# Minibinder interface review: KilA-N DNA-binding domain-containing protein

The target is a bacterial KilA-N DNA-binding domain-containing protein.

Target sequence: MKKTAVIPIERIEKSILVIRSKKVMIDADLAVLYGVTTKRLNEQVKRNKGRFPEDFMFKLTKREKQEVVAKCDHLSRLKFSPVLPNAFTEHGAVMLASVLNSKRAIETSLLVVRAFVRLREILSTHKELASKLKELELRIETHDEQIMAIFEAINQLLTPPEKPIKKIGFIVGE

Starting binder: MKTQAEYYSELAKAFDNAKNAKEMLKELLKFEKEAQNFNEEDRAIALKVLAIYYALVKLQEEKEEKEKKKKGKKKGKKGGKN

A model of the two together, with the target as the first chain:
């Protein structure tokens, strides 16, 4: 393949499993989406263990792994691995993007979260949201590349780029 | 006293329980205010997490607003000449 393909949201949705009554994605699938190896992903989890409560991540039991492999064709490769995978909720996927320090991980995390929750019904703008986004924009003047990548990802999902970067891309009456 | 694990678990619960964007924004602002008291490393990571959640709220609002405008424009131009 000469180009990196854009992953359609439907393929991301096929990677979402239900384990322990929670929607999760396993480490190997997230690693592919975030453009890192599973080893690197789990190294970052270990370094940031205190930021991954059980609501964010858990390790599969041997039985859970066997059930997943039996039910999911795309995970058949795990059958031969002695390692028990880590499973991540949508919040765990957000935390992973935040600690991997990777532009691709941050950009992809918005798609991953959307696939987890589907489009939330979020209504109504108000001044507080616009003010908060402006405040965040000012704080990134210190050139935190990870936060800038978040704003870049937003721009990719919004209106076509006929408009240059509005220093504000916030809700202002329209 | 609150550990990082407790902070993020509470944040996840608040995000999951929020019924609309207004409620979600209120919760995110609360968690951001709390993060102001963290050491620099913990605060930096918390701000990245919160920025992603703010971006999700913003994207949802922008998407719904764009859908409204697209629907209105597709119905045609309004020539109010009266």

All structures and binding changes here come from computation, not experiment.

## Helix 1 and its neighbours

Trial 1, A5K+Y8N, is a far poorer predicted binder than the starting template. In binder helix 1, A5 makes a backbone hydrogen bond with target G50, while Y8 lies against target R51, P53, F56 and M95. Asparagine offers this largely nonpolar patch less surface, but no reliable pose emerges to confirm that explanation.

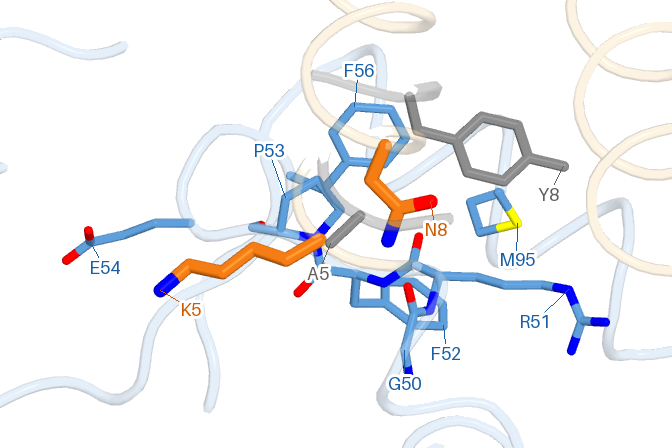
Y8N and A5K overlaid on the template pose near target G50, P53 and F56, with old side chains gray, new ones orange and target residues blue. The close-ups each come from a single predicted structure, whose polar contacts are dashed; only those that persist from model to model count as bonds in the text.

In trial 2, Y8M+D16N+A21E+E64I, predicted affinity is much lower. The variant replaces the Y8 ring and neutralizes binder D16, which hydrogen-bonds to target H91 near the like-charged E90. The other sites only graze the target. The pose is uncertain, leaving the cause open.

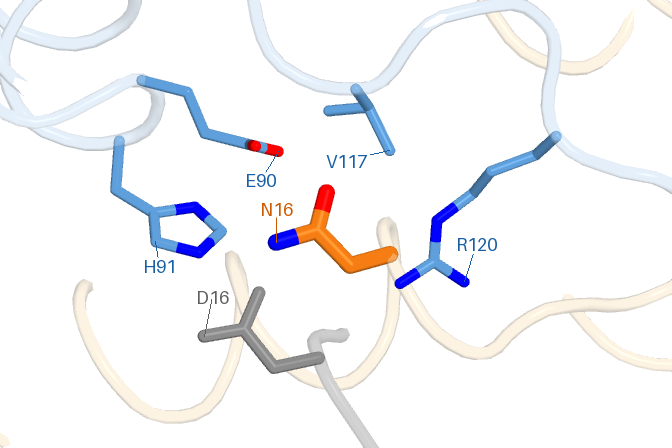
D16N overlaid on the template pose beside target E90 and H91.

Trial 3, S9Y+L59F+K66N, is far inferior by the score. Binder S9 hydrogen-bonds to target D55, L59 in helix 3 meets target L157 and L158, and K66 has no lasting partner. The added rings may crowd the interface, though no dependable pose shows it.

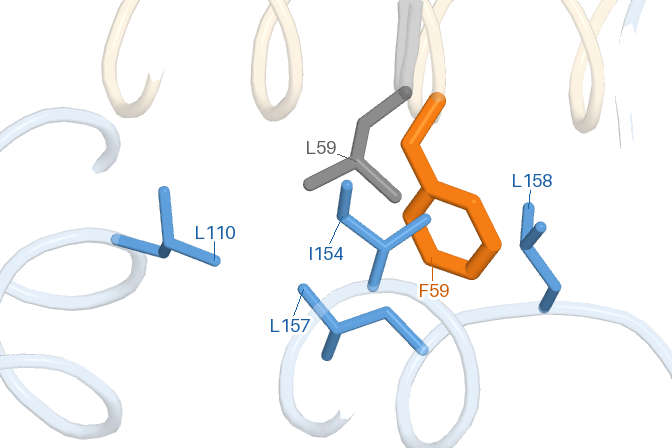
L59F overlaid on the template pose near target L157 and L158.

Trial 4, A5K+V49A, also gives a much poorer predicted binder, with no settled pose. Alanine trims the helix 3 side chain that rests on target M95, but its effect cannot be separated from the lysine's.

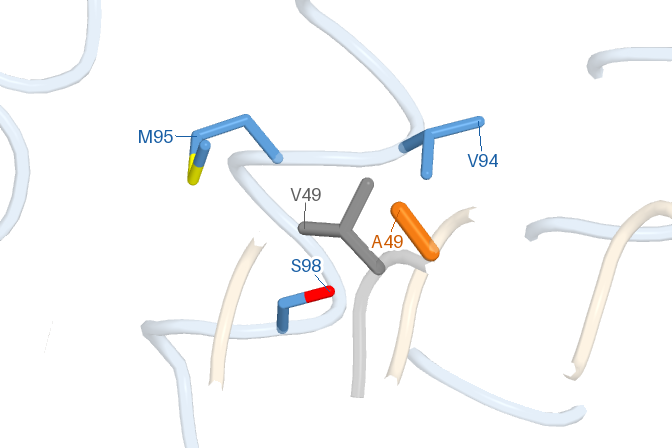
V49A overlaid on the template pose beside target V94, M95 and S98.

With Q4M+A5K+F15M+E61I, trial 5 has higher predicted affinity and becomes the template. Binder K5 keeps the backbone bond to target G50 and adds packing against G50 and P53, so lysine alone is unlikely to explain the earlier losses. M4 remains peripheral, and M15 gives up the ring's packing on target H91 and R120. As the pose shifts, binder I61 and helix 2 settle against target L129 and L133. The credit cannot be divided.

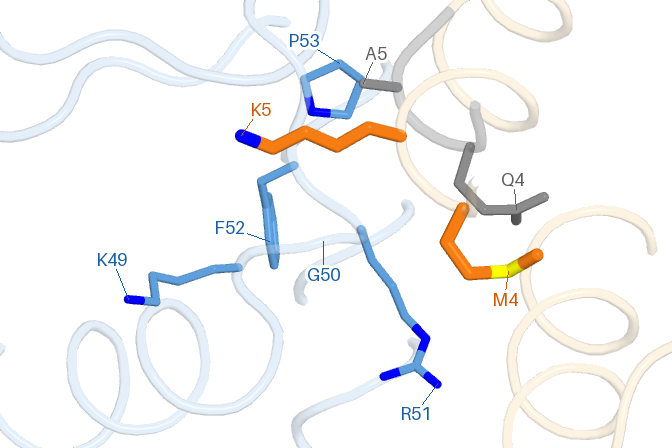
A5K and Q4M near target G50, R51 and P53.

## Charged contacts along helices 2 and 3

Trial 6, E32K+D42A+E65F, is far inferior by the score and lacks a trustworthy pose. Binder E32 in helix 2 and D42 in helix 3 form salt bridges with target R139 and R51, respectively; E65 only brushes target H126. Removing both acids, and placing lysine opposite arginine, plausibly contributes.

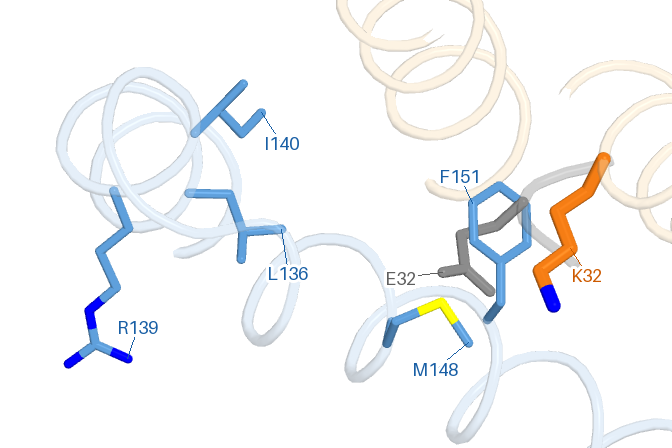
E32K near target L136 and R139.

Trial 7, Y54R+L59E, is a better predicted binder and is carried forward. Binder Y54 lies against target L133, L136, F151 and I154, whereas R54 finds no stable partner. Position 59 leaves target L157 and L158 to form a salt bridge with R114. The pose shifts and helix 2 loses its recently gained contacts, suggesting that this packing is dispensable and that charge pairing at R114 helps.

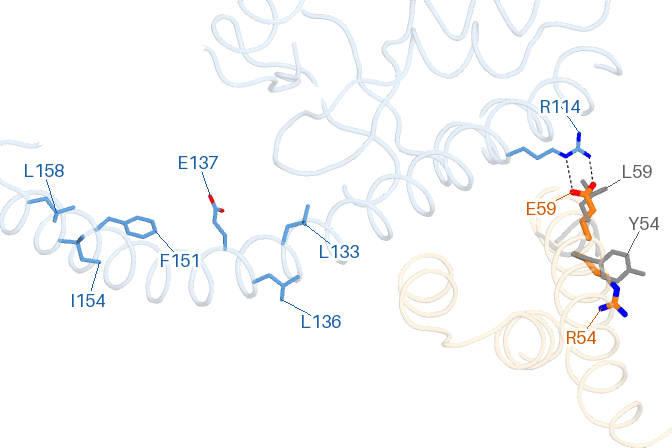
Y54R and L59E with target R114, L136 and F151.

Predicted affinity is far lower in trial 8, Y8A+D42P+E59Q, which cannot be placed reliably. The binder sheds the Y8 ring and the charges facing target R51 and R114, while proline may distort helix 3. Any of these could matter.

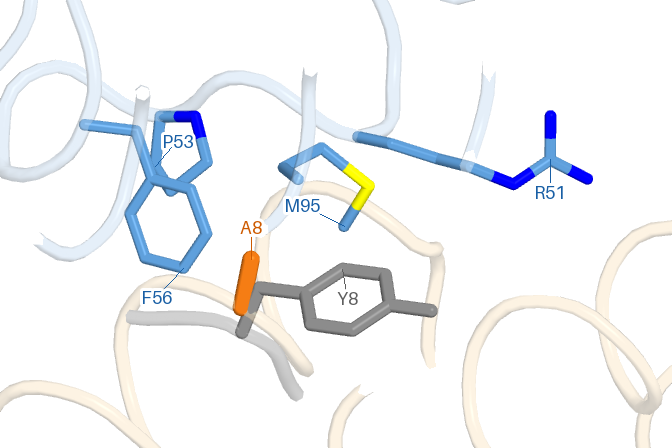
Y8A overlaid on the template pose near target P53, F56 and M95.

## The surface around target F56 and M95

Trial 9, Y8N+V49A, is about level by the score, so the template stays. Binder N8 still touches target P53 and F56 and hydrogen-bonds to the R51 backbone, while A49 only skims V94 and M95, where valine packs. New contacts, including binder A55 with target L110, may compensate. Tyrosine at position 8 is evidently not essential in this background.

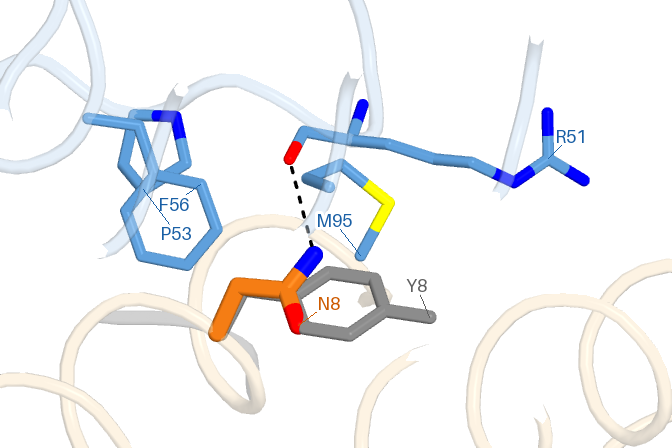
Y8N beside target R51, P53 and F56.

Trial 10, V49A+V57A+I61E, yields a better predicted binder and the next template. Binder A49 trades packing on target V94 and M95 for a backbone hydrogen bond with S98, and binder K48 now leans on S98 while losing its hydrogen bond to N101. Positions 57 and 61 have no consistent target contact before or after. A smaller residue may let helix 3 sit closer, but V49A also appears in trials 4 and 9, so any benefit seems to depend on context.

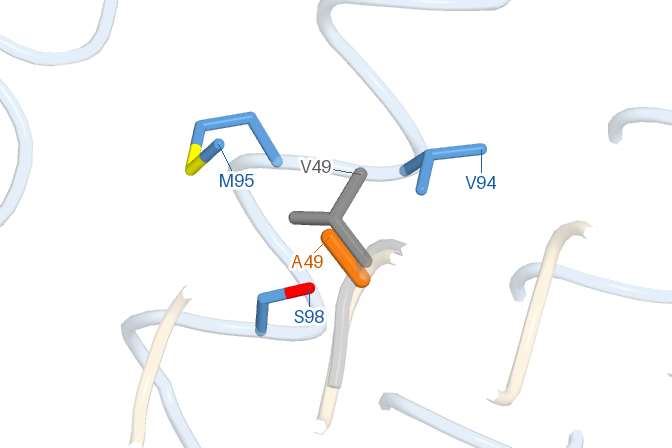
V49A beside target V94, M95 and S98.

In trial 11, Y8S+K26E+L29K+K66E, predicted affinity is lower. Binder S8 still reaches target P53 and F56 but loses R51 and M95; the other sites stay off the interface. Reduced coverage is a plausible cause, despite a new salt bridge from binder E41 to target R51.

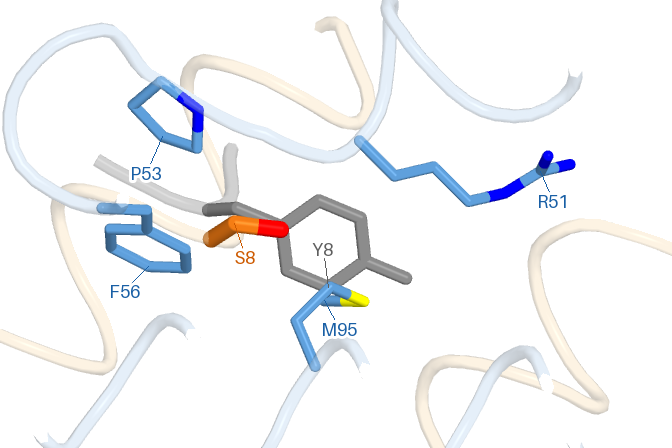
Y8S near target R51, P53, F56 and M95.

## Helix 3 and the flanks of target H91

Trial 12, K5S+I45E+E59F, is much inferior by the score, with no credible pose. Serine shortens the binder side chain lying on target P53, glutamate replaces nonpolar packing against target R51, and phenylalanine cannot form the R114 salt bridge. Their individual costs are unresolved.

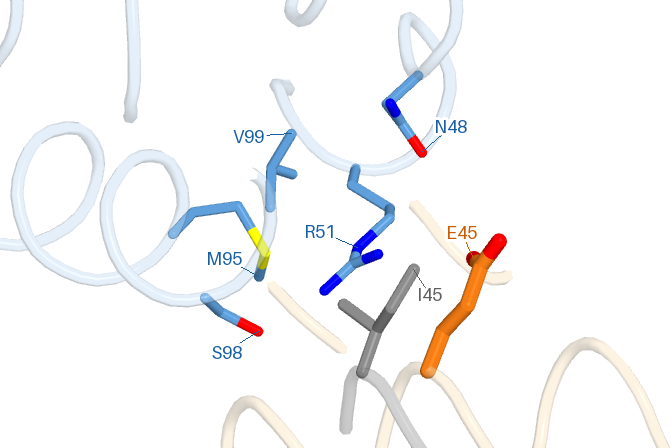
I45E near target R51, M95 and V99.

Trial 13, A12Y+I52D+E59Q, is a far poorer predicted binder whose placement is uncertain. Binder A12 fits against target F56 and H91, where tyrosine may be too large. Aspartate puts a charge where binder I52 meets the hydrophobic target V94 and I106, and Q59 lacks the charge that pairs with R114.

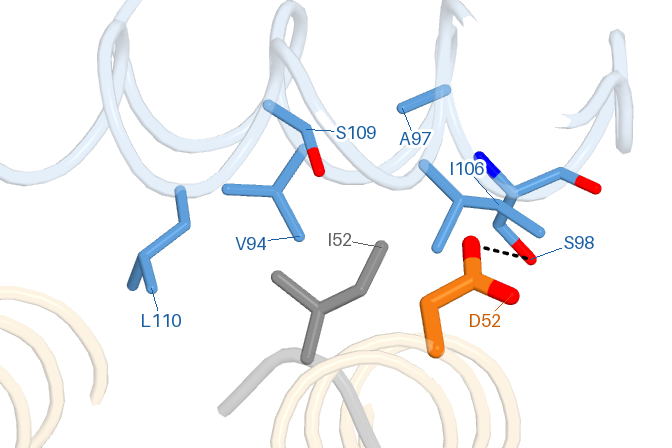
I52D near target V94, I106 and L110.

For trial 14, M4S+D16E+D42A+Y53F, predicted affinity is again much lower and the pose unresolved. Binder D16 and Y53 both hydrogen-bond to target H91; the mutations lengthen the former and remove the latter's hydroxyl. Alanine also cannot bridge to target R51. These changes seem likelier causes than the peripheral M4S.

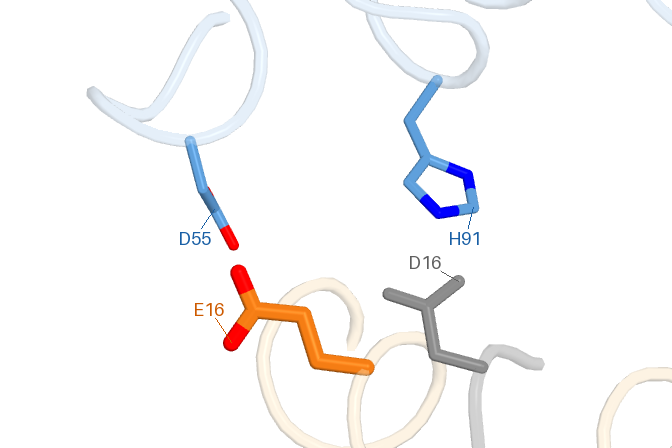
D16E overlaid on the template pose near target D55 and H91.

Trial 15, M4Q+A12N+D42W+E59D, is far inferior by the score, without a reliable pose. Q4 restores the starting residue, N12 adds polar bulk beside target F56, and W42 removes the acid facing target R51. D59 keeps its charge but may be too short to reach target R114.

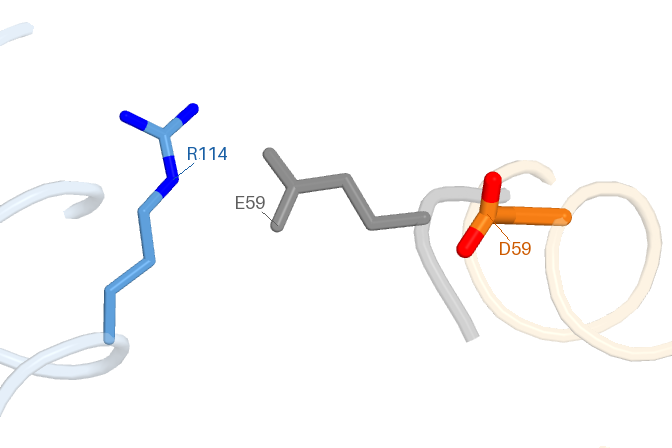
E59D overlaid on the template pose beside target R114.

## The whole interface

The best design comes from trial 10 and is a far better predicted binder than the start, with a confidently modelled interface. It carries Q4M+A5K+F15M+V49A+Y54R+V57A+L59E, with position 61 back to glutamate.

Final binder: MKTMKEYYSELAKAMDNAKNAKEMLKELLKFEKEAQNFNEEDRAIALKALAIYRALAKEQEEKEEKEKKKKGKKKGKKGGKN

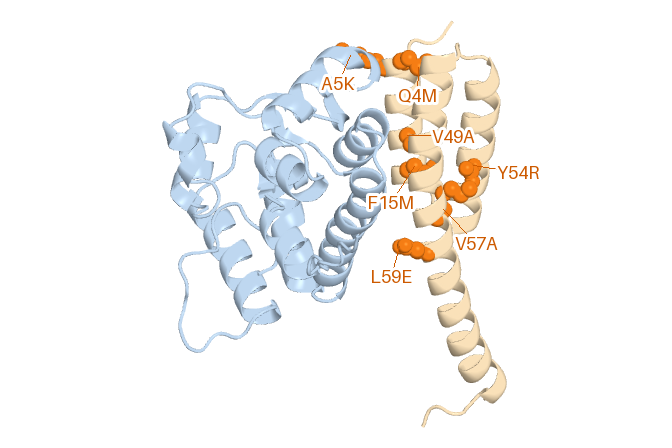
The final complex, with the target pale blue, the binder pale orange and side chains that differ from the start as orange spheres.

The predictions favor a binder that engages through helices 1 and 3, though every trial combines mutations, so single-position preferences remain inferences. In helix 1, they favor K5 along target G50 and P53, a broad side chain such as Y8 over P53, F56 and M95, and small residues at 9 and 12. Binder D16 and Y53 supply hydrogen bonds to target H91.

Helix 3 appears to need nonpolar I45, I52 and L56 against the target's R51 side chain, V94, I106, L110 and V113, and it accommodates alanine at 49 beside S98. Salt bridges flank this core: binder D42 with target R51, E59 with R114, and K63 with E121. The predictions argue against removing the acid at 42, neutralizing or shortening E59, enlarging A12, or putting charge at 45 or 52.